# Interface mutations in a minibinder against an MmcQ/YjbR family protein

The target was an MmcQ/YjbR family DNA-binding protein from a Planctomycetales bacterium.

Target sequence: MADFGFVRNFALSLPNARERSCYGTPAFYVGRTLFARFLNDGDSIVVKIDERDRERRMAADPQVFSVTDHYLNYPMMIVRLSAVDDDDLQELLRDACKVAAS

Starting binder sequence: GYTKKEQKVYKKIKKQIKKKFGKRLNPKQIEEASDSVLMGLLEAKVTPAAIEENMEENLDDLLDHAEQVVKMIERQQ

All structures and binding outcomes reported here were computational predictions, and none came from an assay.

## p.Met72Trp

The first mutant placed tryptophan at Met72, in the binder's third helix, where methionine had rested against target Asn73. On a first assessment, the mutation seemed to hurt predicted binding severely. No reliable binding arrangement emerged, so contacts could not explain the loss. The starting design remained the incumbent, the best design so far and the parent of the next mutant.

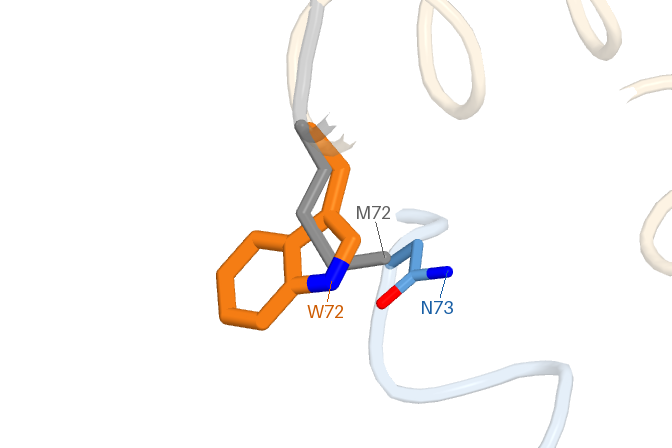
The p.Met72Trp mutant laid onto the earlier pose, with the old side chain in gray, the new one in orange and target Asn73 in blue. Only one of the repeated predictions is pictured each time, with dashes for its possible hydrogen bonds; the text goes by what most predictions agree on, which may be fewer bonds.

## p.Lys45Tyr

Binder Lys45, a loop residue whose backbone hydrogen-bonded to target Asn40, became tyrosine. The mutant's predicted affinity sank far below the incumbent's. The binder docked differently, with the ring against target Val46, Tyr71, Met76 and Ile78. This largely nonpolar patch may have drawn it into a poorer arrangement.

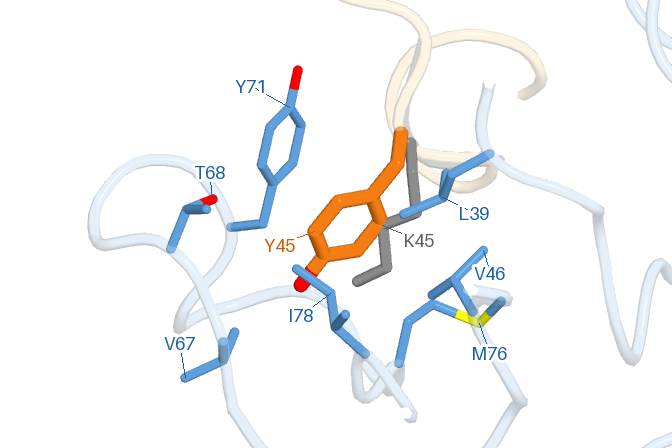
The p.Lys45Tyr site near target Val46, Tyr71, Met76 and Ile78, with the old binder laid onto the new pose.

## p.Ala50Lys

Lysine replaced Ala50, in the binder's third helix, which had only grazed target Tyr23. The modelled grip on the target loosened greatly. The mutant could not be placed with confidence, leaving poor accommodation of a long, charged side chain as a conjecture only.

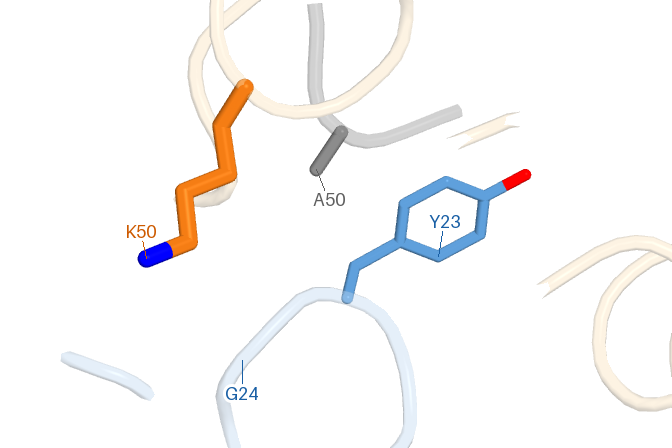
The p.Ala50Lys site beside target Tyr23 and Gly24.

## p.Glu43Lys

This mutation reversed the charge of Glu43, in the binder's second helix. The glutamate had contacted and hydrogen-bonded to target Thr68 and His70, including the His70 backbone, while lying near the similarly charged Asp69. The reversal appeared very harmful to predicted binding. Lysine lay against Asp69 and formed a salt bridge with it, and contacts arose elsewhere with target Tyr71 and Leu72, but these apparently could not replace the lost hydrogen bonds.

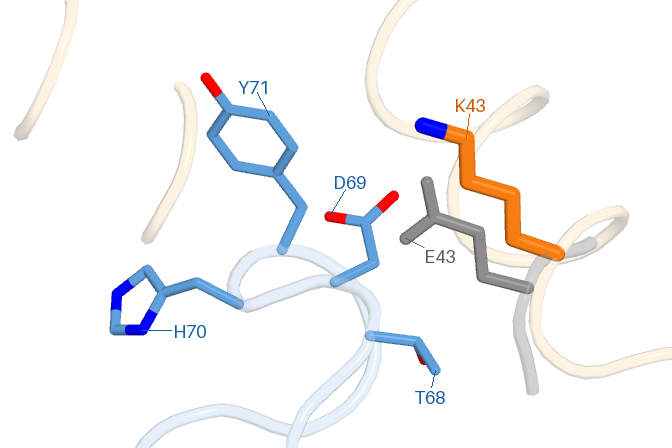
The p.Glu43Lys site with target Thr68, Asp69, His70 and Tyr71.

## p.Leu41Phe

Binder Leu41, which leaned on target Tyr23 from the second helix, was changed to phenylalanine. The substitution seemed to hurt computed binding. Phenylalanine still met Tyr23, and the backbone of binder Asn58 gained a hydrogen bond to that residue, so the contacts did not account for the decline.

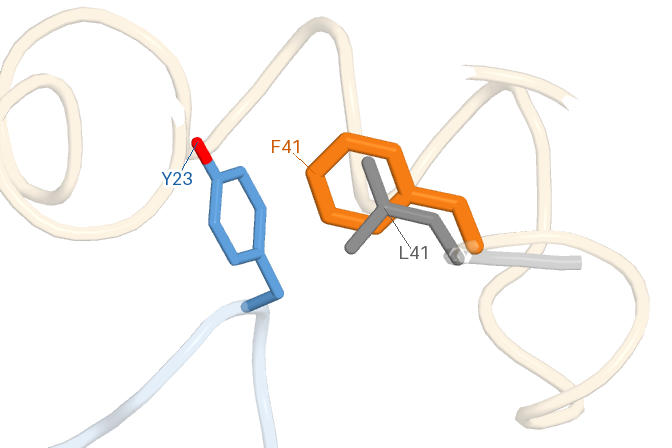
The p.Leu41Phe site next to target Tyr23.

## p.Gln68His

Histidine was substituted for Gln68, in the binder's third helix, which had lain against target Tyr74 and Pro75. Predicted affinity rose above the incumbent's, and this mutant took its place. Histidine kept both contacts, while binder Asp64 gained a hydrogen bond to Tyr74. A flat imidazole plausibly suited the tyrosine and proline rings better than a flexible glutamine did.

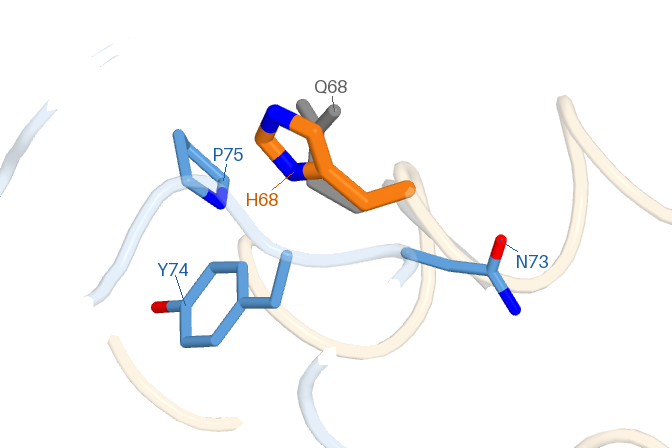
The p.Gln68His site with target Asn73, Tyr74 and Pro75.

## p.Lys45Phe

Binder Lys45, with its backbone still bonded to target Asn40, was next changed to phenylalanine. The computed hold on the target slackened sharply, and no dependable docking was found. Both aromatic replacements had thus unsettled the complex, suggesting that this loop position tolerated large rings poorly.

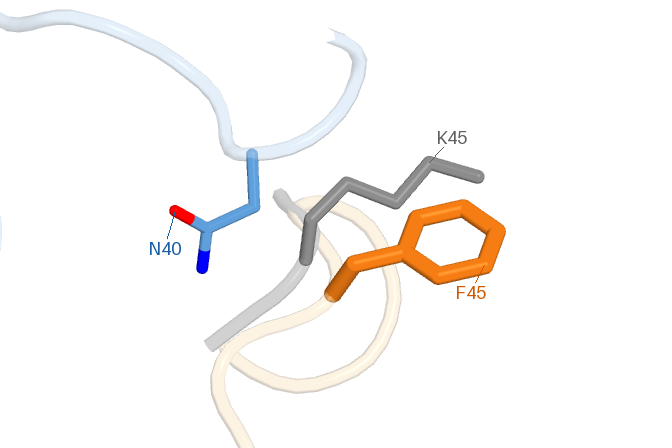
The p.Lys45Phe mutant laid onto the earlier pose, near target Asn40.

## p.Ala44Leu

Leucine replaced Ala44, in the binder's second helix, which in the incumbent touched target Tyr71 and hydrogen-bonded through its backbone to target Arg37. The change appeared to help predicted binding and was carried forward with p.Gln68His. Leucine reached target Leu39, Tyr71 and Ile78, and binder Asp64 settled against target Tyr74. Burying more nonpolar surface probably outweighed the loss of the backbone hydrogen bonds from binder positions 44 and 45.

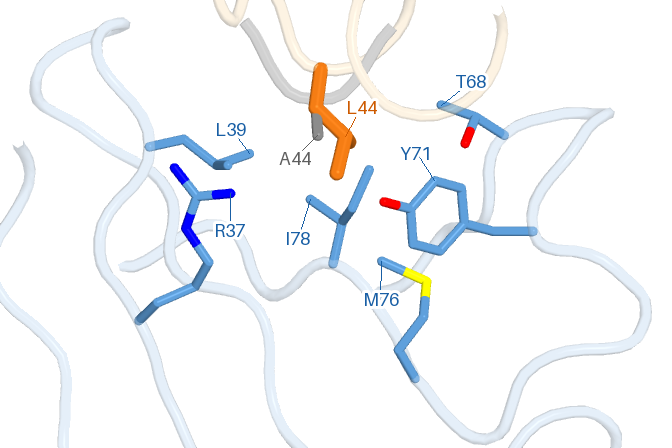
The p.Ala44Leu site among target Arg37, Leu39, Tyr71 and Ile78.

## p.Asp61Tyr

Asp61, in the binder's third helix, had touched and hydrogen-bonded to target Tyr29 before being changed to tyrosine. In the prediction, the mutation seemed to impair binding. The ring contacted target Cys22, Tyr23, Leu34 and Tyr74 but left Tyr29, which suggested that broader contact was worth less here than a well-placed polar bond.

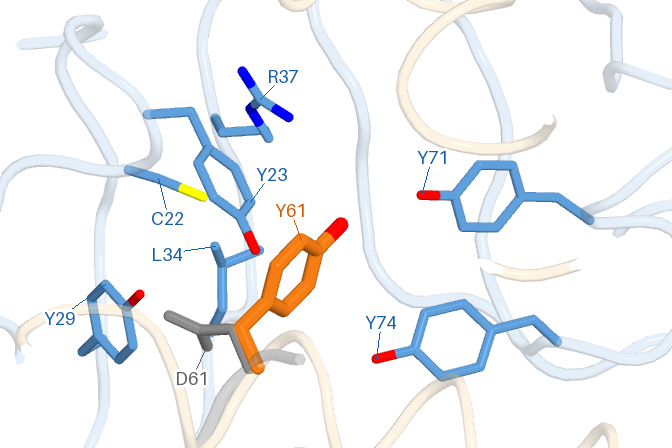
The p.Asp61Tyr site with target Cys22, Tyr23, Tyr29, Leu34 and Tyr74.

## p.Glu43Lys on the p.Ala44Leu/p.Gln68His background

Lysine was introduced again at binder Glu43, which retained its hydrogen bonds to target Thr68 and His70. Expected affinity fell far below that of the incumbent. Lysine bridged to target Asp69 and this time stayed against His70, yet the hydrogen bonds were again missing, strengthening the inference that they mattered more than charge pairing.

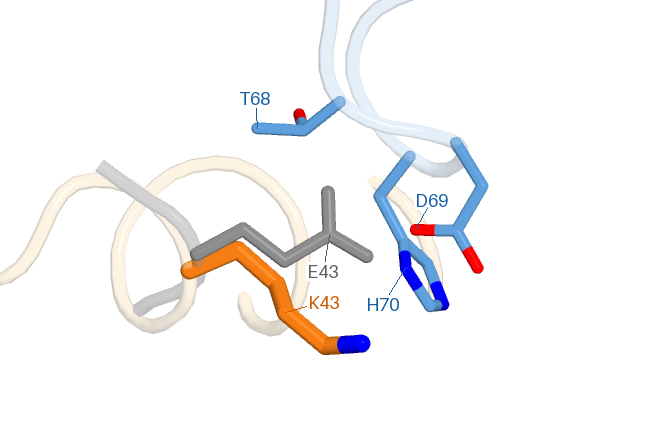
The p.Glu43Lys site with target Thr68, Asp69 and His70.

## p.Asp61Ile

Binder Asp61, the hydrogen-bond partner of target Tyr29, became isoleucine. The mutant's modelled grip loosened. Isoleucine touched target Cys22 and Tyr29, while binder Asp60 gained a salt bridge to target Arg20 and binder His65 a hydrogen bond to target Tyr71. Both replacements of Asp61 had removed its bond to Tyr29, a likely shared cause of their decline.

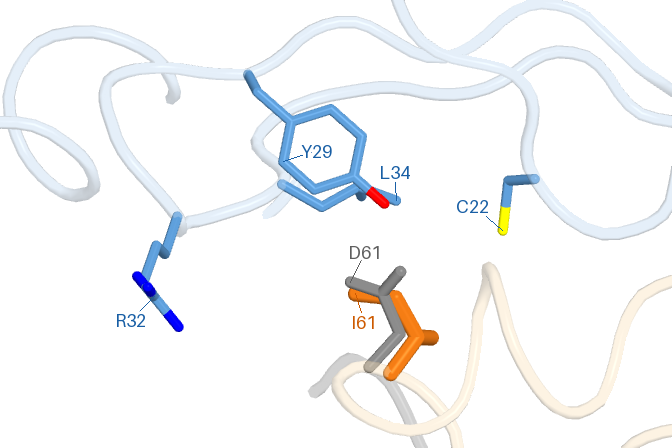
The p.Asp61Ile site with target Cys22, Tyr29, Arg32 and Leu34.

## p.His65Val

Valine replaced His65, in the binder's third helix, which sat against target Tyr71 and Tyr74. The exchange seemed not to matter for predicted binding, and the incumbent stood. Valine met both tyrosines, suggesting that contact with these rings did not require histidine.

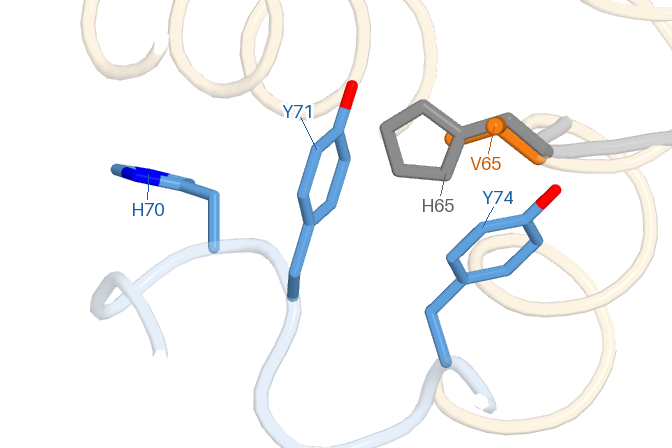
The p.His65Val site with target His70, Tyr71 and Tyr74.

## p.Glu57Asp

Binder Glu57, a third-helix residue whose backbone hydrogen-bonded to target Arg20, was shortened to aspartate. The mutation looked neutral for computed binding and was not retained. The bond persisted, as was reasonable for a main-chain interaction, and the charge was unchanged.

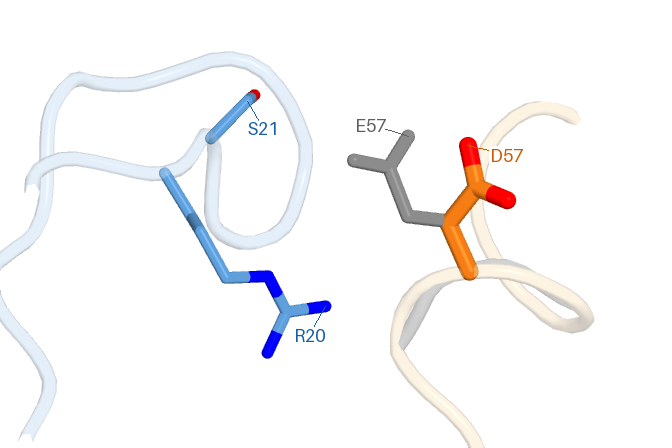
The p.Glu57Asp site beside target Arg20 and Ser21.

## p.Gly40Asn

Asparagine replaced Gly40, in the binder's second helix, which had made only glancing contact with target His70 and Tyr71. Predicted affinity dropped below the incumbent's. Asparagine bonded to target Thr68 and touched Tyr71, but binder Asp64 and His65 lost their packing against target Tyr74 and Tyr71, respectively. The added side chain may have wedged the surfaces apart.

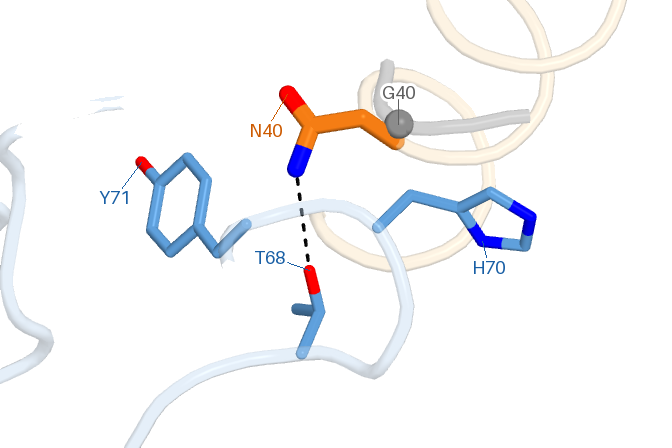
The p.Gly40Asn site with target Thr68, His70 and Tyr71.

## p.Asn58Phe

Phenylalanine replaced Asn58, in the binder's third helix, which had hydrogen-bonded to the target backbone at Ser21 and Tyr23 and nestled against Cys22 and Tyr23. The predicted grip weakened greatly. The ring lay along target Arg20, Ser21 and Cys22, and binder Asp64 no longer rested on target Tyr74. The probable cause was removal of the amide, which can both donate and accept hydrogen bonds along an exposed backbone.

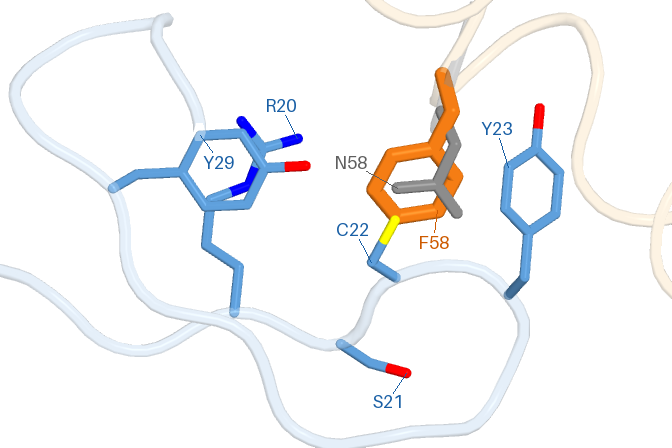
The p.Asn58Phe site with target Arg20, Ser21, Cys22 and Tyr23.

## p.Ser36Ile

Ser36, in the binder's second helix, had scarcely reached target His70 and was changed to isoleucine. The change appeared to help modelled binding, and the mutant became the incumbent. Isoleucine rested against His70, although binder Glu43 lost its hydrogen bond to target Thr68. Fuller nonpolar cover of the histidine probably more than compensated.

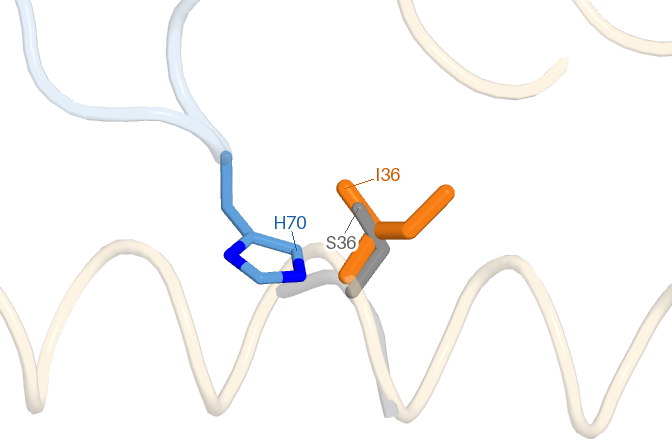
The p.Ser36Ile site beside target His70.

## The p.Ser36Ile/p.Ala44Leu/p.Gln68His design

The best design overall combined these three mutations. It was predicted to bind far better than the starting binder, with a confidently modelled interface.

Final binder sequence: GYTKKEQKVYKKIKKQIKKKFGKRLNPKQIEEASDIVLMGLLELKVTPAAIEENMEENLDDLLDHAEHVVKMIERQQ

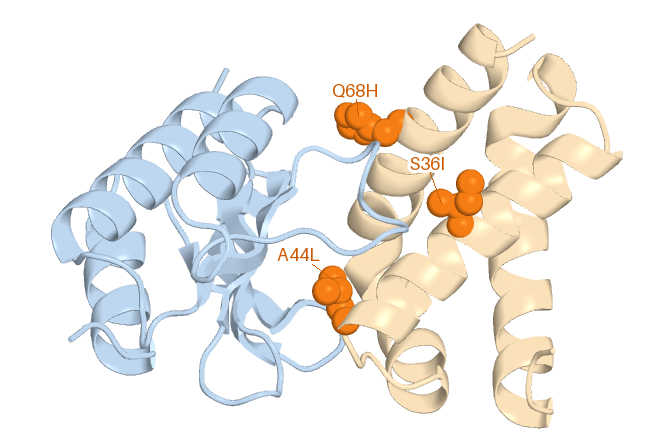
The whole final complex, with the target in pale blue, the binder in pale orange and the p.Ser36Ile/p.Ala44Leu/p.Gln68His side chains as orange spheres.

The predictions favored larger aliphatic side chains at two sites: binder Leu44 against target Leu39, Tyr71 and Ile78, and binder Ile36 against target His70. They also preferred histidine to glutamine at binder position 68, facing target Tyr74 and Pro75. Three polar binder residues appeared to anchor the interface through hydrogen bonds: Glu43 to target His70, Asn58 to the target backbone at Ser21 and Tyr23, and Asp61 to target Tyr29. Binder position 65 tolerated valine, and position 57 aspartate.

The predictions disfavored trading those polar anchors for bulk or for a salt bridge. They also weighed against aromatic replacements at binder positions 41, 45 and 72, lysine at position 50, and asparagine in place of Gly40.